The target is a bacterial LpdD-like chaperone-like domain-containing protein.

Target sequence: MKEYHTIIAENSKYQIELKAFCCDTDYSVTICGGTHYHVGAVAFGYAKMETDNLPGHKATVSVICGFGHRDDEVARWAARYLATELKCNVSVTAGVHIGNASHDELNVLMENCREACRKLVLQISDEKSKLS

Starting antibody Fv, with heavy (HC) and light (LC) chains each numbered sequentially: VH: QVQLVQSGAEVKKPGASVKVSCKASGYTFTSYIIHWVRQAPGQGLEWMGWILPKAGYTNYAQKFQGRVTMTRDTSISTAYMELSRLRSDDTAVYYCARLSYDPSNYLKTSLDYWGQGTLVTVSS VL: DIQMTQSPSSLSASVGDRVTITCRASQSIDDYLNWYQQKPGKAPKLLIYAASTLQSGVPSRFSGSGSGTDFTLTISSLQPEDFATYYCQQTNLGPWTFGQGTKVEIK

Predicted starting complex, target first:
């Protein structure tokens, strides 16, 4: 399987590390960061068509959350963003943690997660454009 | 009550630097990210970056990378934005603003309190 | 970068009118969109965050709707203090970007 790897804010407590595996047209993504990596939430993003003309079934982002609302919101956002931008199904496992994090430190981690996902989309899009 | 009070207007020549201050009161300074946003005369708003006051960690818009430095002094609850190598198109009102988040979803953020703005004029 | 386009650039309205301002994103931003009001010589003031959530202390005549790429700010009955410039802002991806503004003027 083709693999992707991105690190944001490397060597800081605000570090976010993203690894992704290509499953043919779909992707399996893990996002961890802060001072302790773990598994806090898993989300499945289903590619959603924008037109009202589609049959009555609507894809949703499904989230399974352990402890901590941060990981479920990151996982949900990332699954929706990646599924939308890549037009495919995406699984996201998220686990970001700073011990005794302040609210503003949590915001930094979340913004670094967004950046990691944006870089993944750019990497995949650049590769696809070179294969056409 | 939450208040952000900025330093006064400045007139600078091209090539100089400017440092704008933003003093916070009415809340815990080290618990909220400070954003900097500018507005050229008759123009819209342009995001410049943010600083995490607790740790001094920063994130700059690419356009300003290498010219902007954001700092803070937590002992006086003050954030600073310094812009170097000024040019005439840097003439703008510079705002500081406090980041707020929704407790139910920390990704839902906004700028809930703004400083009064600091006019920086760059002219020959 | 995500471009935010507001419509109209300006409008004239009377007190009591229903006013609608639109904002379009160049790519999906889900509901990560804020609305600000700015009066001449003043800093922007937050009205709405997350597309539809009214900020504390903002009159209920203001409402927001939309998701994805198309968003609307509505003032149900325009008041004298509502003559200002309105900006949308996306927070889905850095750099954070603002719409060019919509000026609401007295008719």
């Amino acid at each position: 399987m083709k693999e992707y790897h991105t690190i944001i804010a490397e060597n800081s407590k605000y570090q976010i590390e993203l690894k992704a595996f290509c499953c043919d047209t779909d992707y399996s993504v893990t996002i961890c960061g802060g001072t302790h990596y773990h598994v806090g939430a898993v989300a499945f993003g289903y590619a959603k068509m924008e037109t009202d003309n589609l049959p009555g079934h609507k894809a949703t982002v499904s989230v399974i959350c352990g402890f901590g609302h941060r990981d479920d919101e990151v996982a949900r956002w990332a699954a929706r963003y990646l599924a939308t931008e890549l037009k495919c199904n995406v699984s996201v496992t998220a686990g970001v943690h700073i011990g005794n994090a302040s609210h503003d430190e949590l915001n930094v981690l979340m913004e670094n997660c967004r950046e990691a996902c944006r870089k993944l989309v750019l990497q995949i899009s650049d590769e696809k454009s070179k294969l056409s | 009550q939450v208040q952000l009070v900025q330093s006064g207007a400045e007139v600078k020549k091209p090539g100089a630097s400017v440092k704008v201050s933003c003093k916070a009161s009415g809340y815990t300074f080290t618990s909220y990210i400070i954003h900097w946003v500018r507005q050229a005369p008759g123009q819209g708003l342009e995001w410049m970056g943010w600083i995490l006051p607790k740790a001094g960690y920063t994130n700059y818009a690419q356009k300003f990378q290498g010219r902007v430095t954001m700092t803070r002094d937590t002992s006086i609850s003050t954030a600073y934005m310094e812009l170097s190598r000024l040019r005439s198109d840097d003439t703008a009102v510079y705002y500081c603003a406090r980041l707020s988040y929704d407790p139910s979803n920390y990704l839902k953020t906004s700028l809930d309190y703004w400083g009064q703005g600091t006019l920086v004029t760059v002219s020959s | 970068d995500i471009q935010m386009t507001q419509s109209p650039s300006s409008l004239s309205a009377s007190v009591g009118d229903r006013v609608t301002i639109t904002c379009r994103a160049s790519q999906s931003i889900d509901d990560y969109l804020n609305w600000y009001q700015q009066k001449p010589g003043k800093a922007p003031k937050l009205l709405i965050y997350a597309a539809s959530t009214l900020q504390s202390g903002v009159p209920s005549r203001f409402s927001g709707s939309g998701s994805g790429t198309d968003f609307t700010l509505t003032i149900s009955s325009l008041q004298p203090e509502d003559f200002a410039t309105y900006y949308c802002q996306q927070t889905n991806l850095g750099p954070w970007t603002f719409g060019q503004g919509t000026k609401v003027e007295i008719k």

All structures and outcomes here are computational predictions, and none was measured in an experiment.

## Mutant 1

With HC S31Q and HC L52F, predicted binding is weaker than for the starting sequence. HC Gln31 rests against target Asp104, and HC Phe52 keeps the leucine's contacts with target Tyr14, Asp104 and Val108. Nearby, HC Trp50 loses target Val108, while HC Lys54 trades packing on Glu105 for polar contacts with Ser102 and Asp104. The larger side chains may disturb their neighbours.

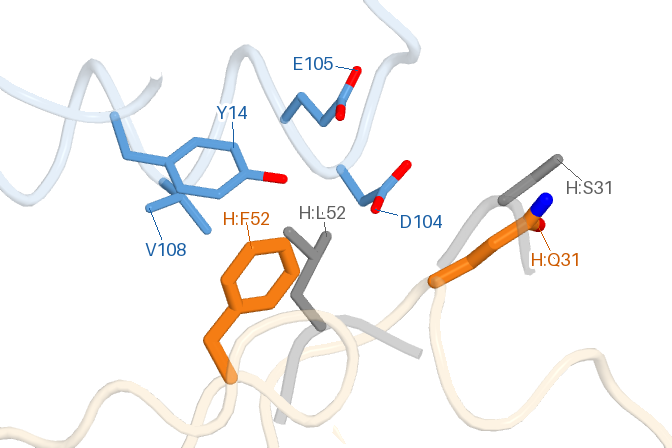
HC L52F and HC S31Q, with old side chains in gray, new ones in orange, and target Tyr14, Asp104, Glu105 and Val108 in blue. The close-ups each come from a single predicted structure, whose polar contacts are dashed; the text goes by what most predictions agree on, which may be fewer bonds.

## Mutant 2

Combining HC L52F, Y57L and N105I gives a poorer predicted binder. HC Leu57 still reaches target Ala9 and Tyr14 but lacks the tyrosine's contact with Val108. HC Ile105 gives up the asparagine's contact with target Glu73, and HC Phe52 finds no new partner. Reduced packing is a plausible cause.

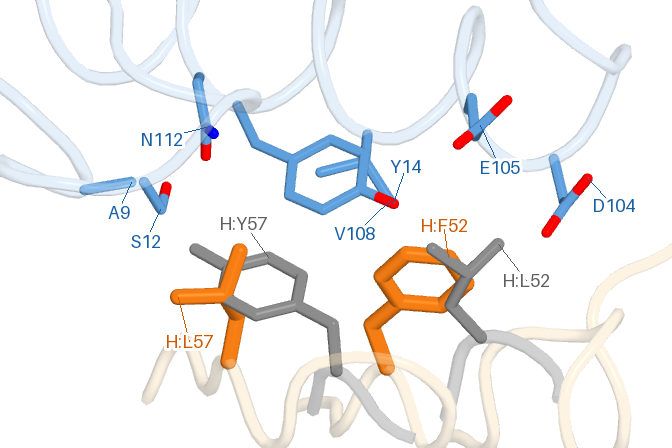
HC L52F and HC Y57L beside target Ala9, Tyr14, Asp104 and Val108.

## Mutant 3

HC T109S with LC G94D is expected to hurt greatly. The original residues only graze target Asn107 and Arg118, respectively, and the mutant cannot be placed reliably on the target. Such light contacts do not explain so large a loss.

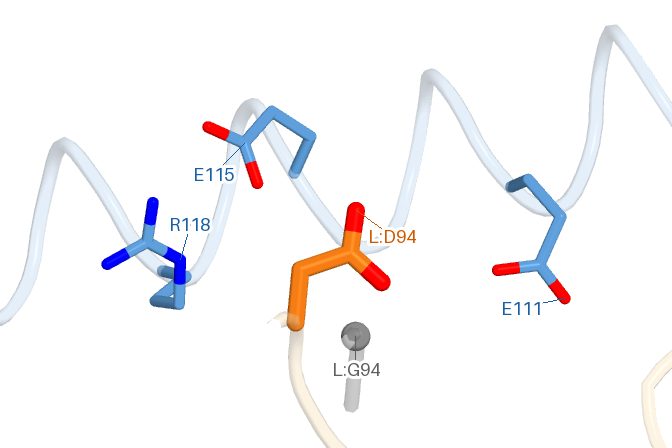
LC G94D near target Glu111, Glu115 and Arg118.

## Mutant 4

HC Y57K and LC Y32F make predicted binding much weaker, leaving no dependable model of the complex. In the parent sequence, HC Tyr57 covers target Ala9, Tyr14 and Val108, and LC Tyr32 lies against target Trp77. Lysine probably suits the first, largely nonpolar patch poorly, though losing the LC hydroxyl may also matter.

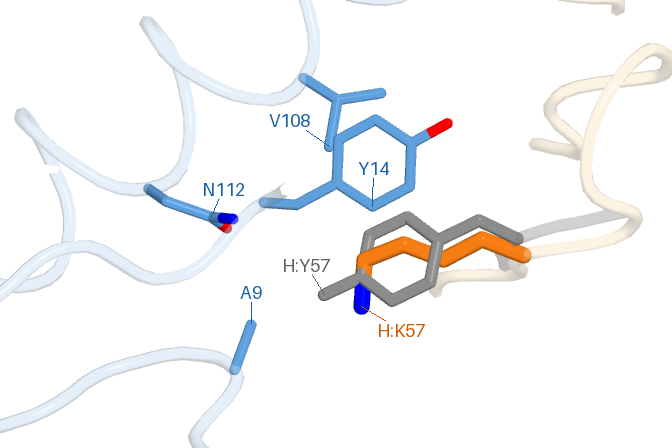
HC Y57K with target Ala9, Tyr14, Val108 and Asn112.

## Mutant 5

The mutant carrying HC Y32I and HC Y57S is a far poorer predicted binder, and its position on the target is uncertain. HC Tyr32 only brushes target Asp104, whereas HC Tyr57 spans a patch that serine is probably too small to cover. This suggests that the ring at 57 matters, although neither substitution is tested alone.

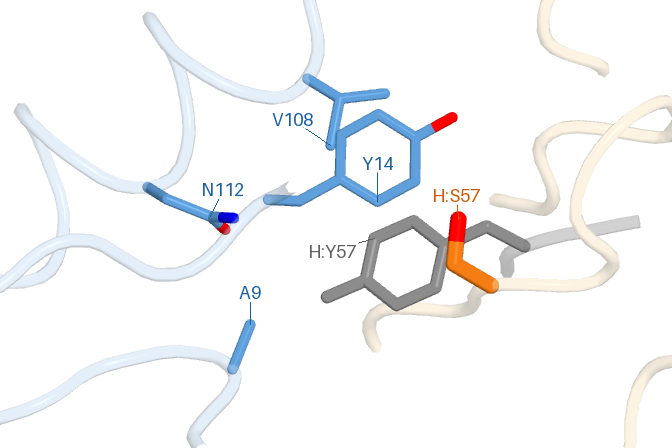
HC Y57S with target Ala9, Tyr14, Val108 and Asn112.

## Mutant 6

HC I33L and LC G94S together are expected to help. Leucine branches farther from the backbone than isoleucine, and here it keeps target Asp104 while exchanging Asn107 for the nonpolar Val108. LC Ser94 makes a backbone hydrogen bond to target Arg118, which glycine hardly reached. HC Ser31 gains a backbone bond with target Asp104, while LC Thr91 loses one to Arg114. Either substitution could improve the fit, and both enter the parent sequence.

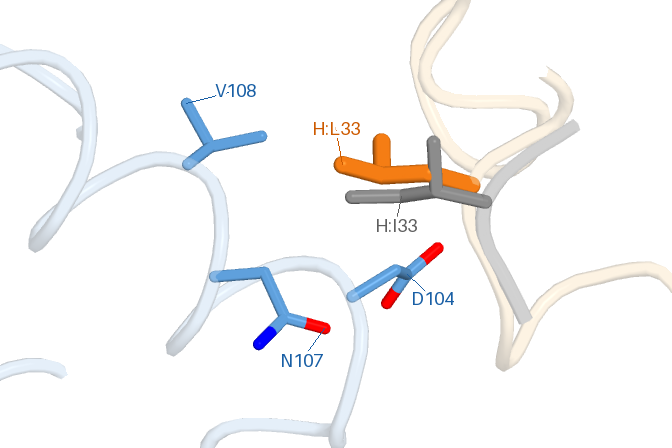
HC I33L beside target Asp104, Asn107 and Val108.

## Mutant 7

With HC L99K, HC Y106N and LC W96F, predicted binding is stronger. HC Lys99 keeps the leucine's packing against target Asn107 and adds a hydrogen bond. HC Asn106 gives up the tyrosine's packing on target Arg70, Leu106 and Met110, but its amide bonds to Asn107 and the backbone of His103. LC Phe96 settles against target Glu111, which tryptophan scarcely met.

Polar partners appear to suit the helix around target His103 and Asn107, though the three effects cannot be separated. All three substitutions are carried forward.

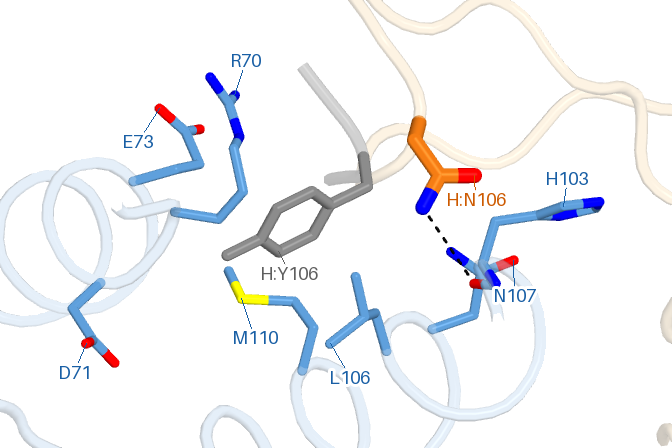
HC Y106N among target Arg70, Glu73, His103, Leu106, Asn107 and Met110.

## Mutant 8

HC Y101K plus LC Y32K yields a much poorer predicted binder with no trustworthy placement. In the parent sequence, HC Tyr101 leans on target His103, while LC Tyr32 hydrogen-bonds to target Glu73 and lies against Trp77 and Arg114. The lysines remove both flat rings, and a positive charge near Arg114 may be repelled.

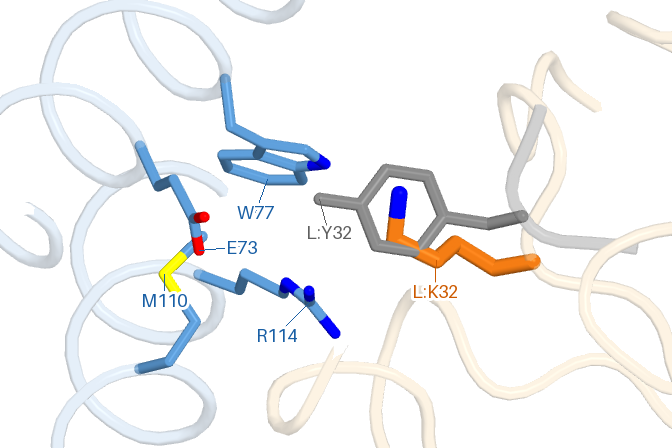
LC Y32K with target Glu73, Trp77, Met110 and Arg114.

## Mutant 9

HC L33Y and LC L93Q are expected to hurt badly, and no reliable complex emerges. HC Leu33 sits against target Asn107, where tyrosine may be too bulky. LC Leu93 contacts target Trp77, Tyr81 and Arg118, a partly aromatic surface that may prefer leucine to a polar amide.

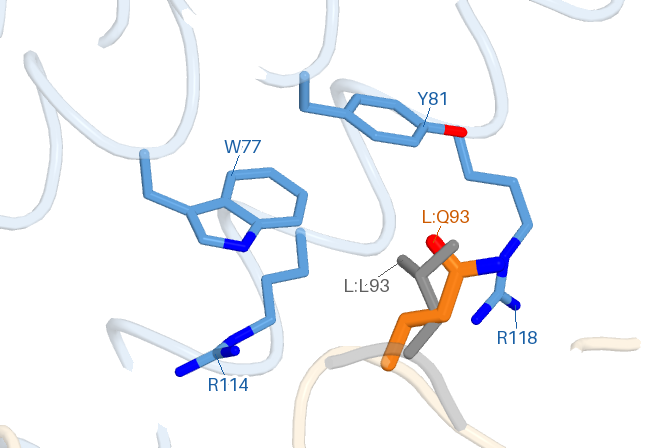
LC L93Q laid onto the parent sequence's pose, with target Trp77, Tyr81, Arg114 and Arg118.

## Mutant 10

HC L107Y and LC L93V leave predicted binding essentially unchanged, so the parent sequence stays. HC Tyr107 reproduces the leucine's packing on target Glu73, Leu106 and Met110 and its backbone bond to Arg114. The shorter LC Val93 loses target Trp77 and only skims Tyr81 and Arg118, and LC Ser94 loses its bond to Arg118. Either these losses cost little or the tyrosine offsets them.

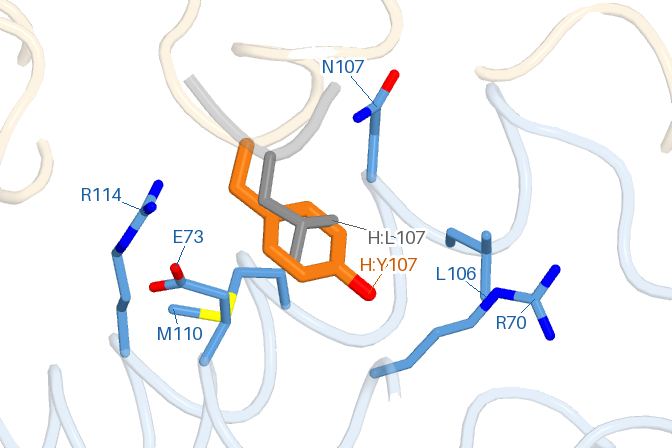
HC L107Y beside target Glu73, Leu106, Met110 and Arg114.

## Mutant 11

Introducing HC S31D and HC W50R produces a better predicted binder. HC Trp50 lay against target Val108 and Glu111, whereas arginine forms a salt bridge with Glu111. HC Asp31 keeps the serine's backbone bond to target His103. Elsewhere, HC Thr109 gains a hydrogen bond to target Asn107 as the HC Asn106 side chain loses one. The new charge pair is a likely contributor, but it is not isolated. Both substitutions join the parent sequence.

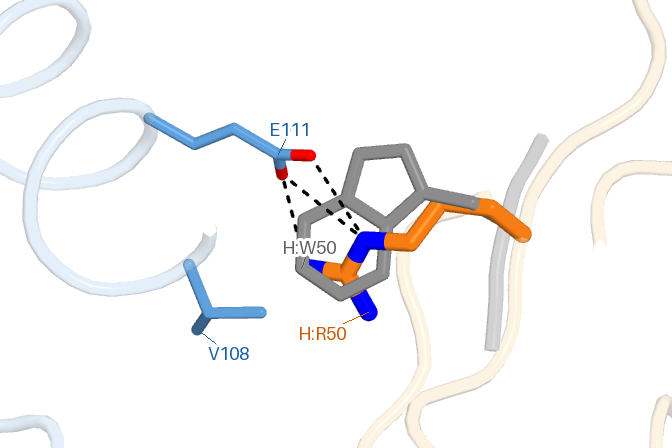
HC W50R with target Val108 and Glu111.

## Mutant 12

Predicted binding is weaker with HC D31K and HC K108Q. HC Lys31 lacks the aspartate's backbone bond to target His103, while HC position 108 makes little contact in either form. Backbone bonds from HC Asn106 to target Asn107 and from HC Leu107 to target Arg114 also disappear, suggesting a shift in the third HC binding loop.

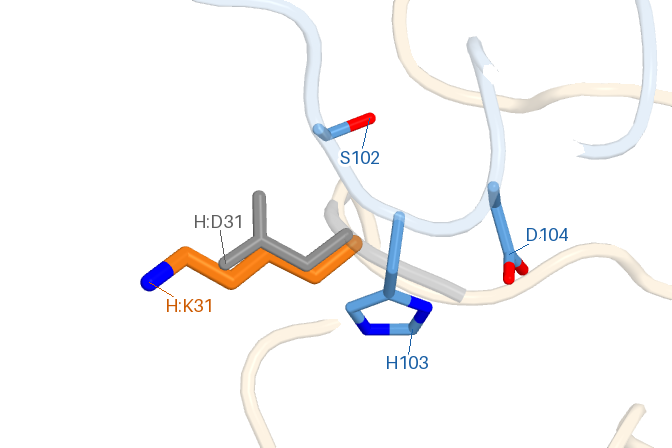
HC D31K near target Ser102, His103 and Asp104.

## Mutant 13

The pair HC Y101D and LC Y32V is expected to hurt. HC Asp101 replaces ring packing on target His103 with a hydrogen bond. LC Val32 loses the tyrosine's contacts with target Glu73 and Trp77 and hardly reaches Arg114, and LC Asp30 loses its salt bridge to target Arg80. Valine seems too short for this site, though the HC substitution may share the cost.

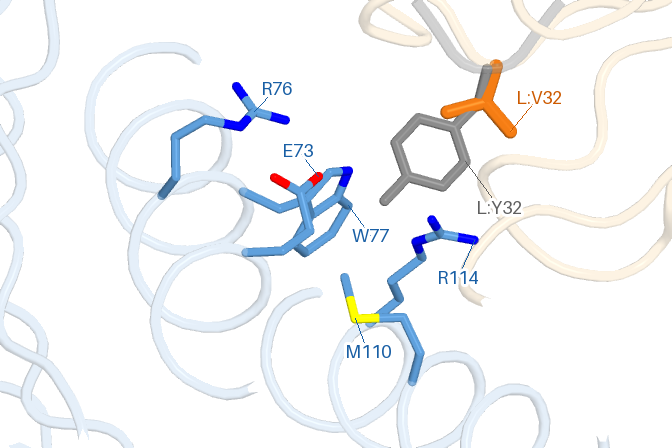
LC Y32V with target Glu73, Arg76, Trp77 and Arg114.

## Mutant 14

HC L52F with LC N92E gives a poorer predicted binder. HC Phe52 meets the same target residues as leucine. LC Glu92 keeps target Trp77 and gains a salt bridge to Arg80, but loses the asparagine's backbone bond to Arg114. LC Asp30 also loses its salt bridge to target Arg76 and its packing on His57 and Trp77, perhaps because the two acidic side chains repel each other.

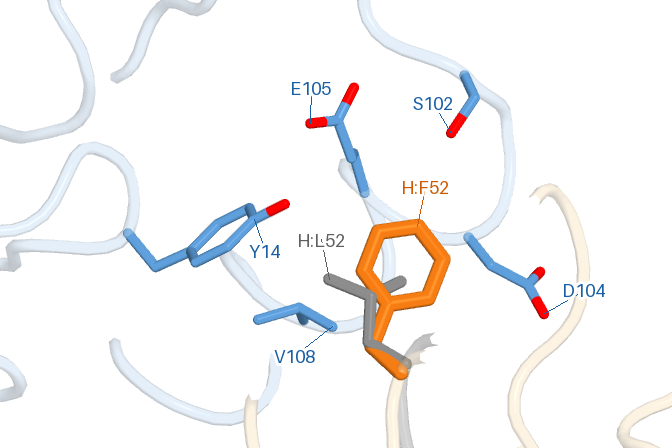
HC L52F beside target Tyr14, Asp104, Glu105 and Val108.

## Final sequence

Mutant 11 is the best overall, with predicted binding far stronger than at the start. It carries HC S31D, I33L, W50R, L99K and Y106N, and LC G94S and W96F.

Final sequence: VH: QVQLVQSGAEVKKPGASVKVSCKASGYTFTDYLIHWVRQAPGQGLEWMGRILPKAGYTNYAQKFQGRVTMTRDTSISTAYMELSRLRSDDTAVYYCARKSYDPSNNLKTSLDYWGQGTLVTVSS VL: DIQMTQSPSSLSASVGDRVTITCRASQSIDDYLNWYQQKPGKAPKLLIYAASTLQSGVPSRFSGSGSGTDFTLTISSLQPEDFATYYCQQTNLSPFTFGQGTKVEIK

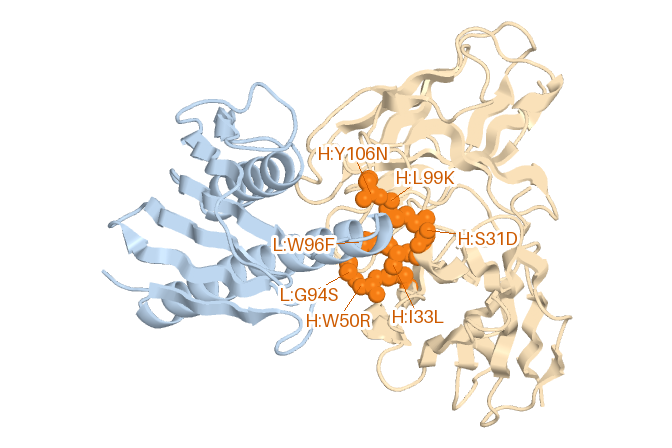
The final complex, with the target in pale blue, the binder in pale orange and side chains that differ from the start as orange spheres.

## What the predictions favor

Along the target helix from His103 to Arg118, the predictions favor polar partners interspersed with nonpolar packing. HC Asn106, HC Thr109 and the backbone of HC Asp31 hydrogen-bond to target His103 or Asn107, with HC Lys99 and Tyr101 packed alongside. Positively charged HC Arg50 and aromatic LC Phe96 meet target Glu111, and the LC Ser94 backbone bonds to Arg118. Leucines at HC 33 and 52 cover target Val108, and tyrosine at HC 57 extends that cover to Ala9 and Tyr14.

Around target Trp77 and the nearby arginines, the favored residues are LC Asp30, Tyr32, Asn92 and a nonpolar side chain at LC 93. HC 107, facing target Met110, appears to accept leucine or tyrosine.

The predictions disfavor replacing HC Tyr57, HC Tyr101 or LC Tyr32, putting aromatic rings at HC 33 or 52, and adding acidic residues at LC 92 or 94. Every mutant combines substitutions, so each single-position preference remains an inference.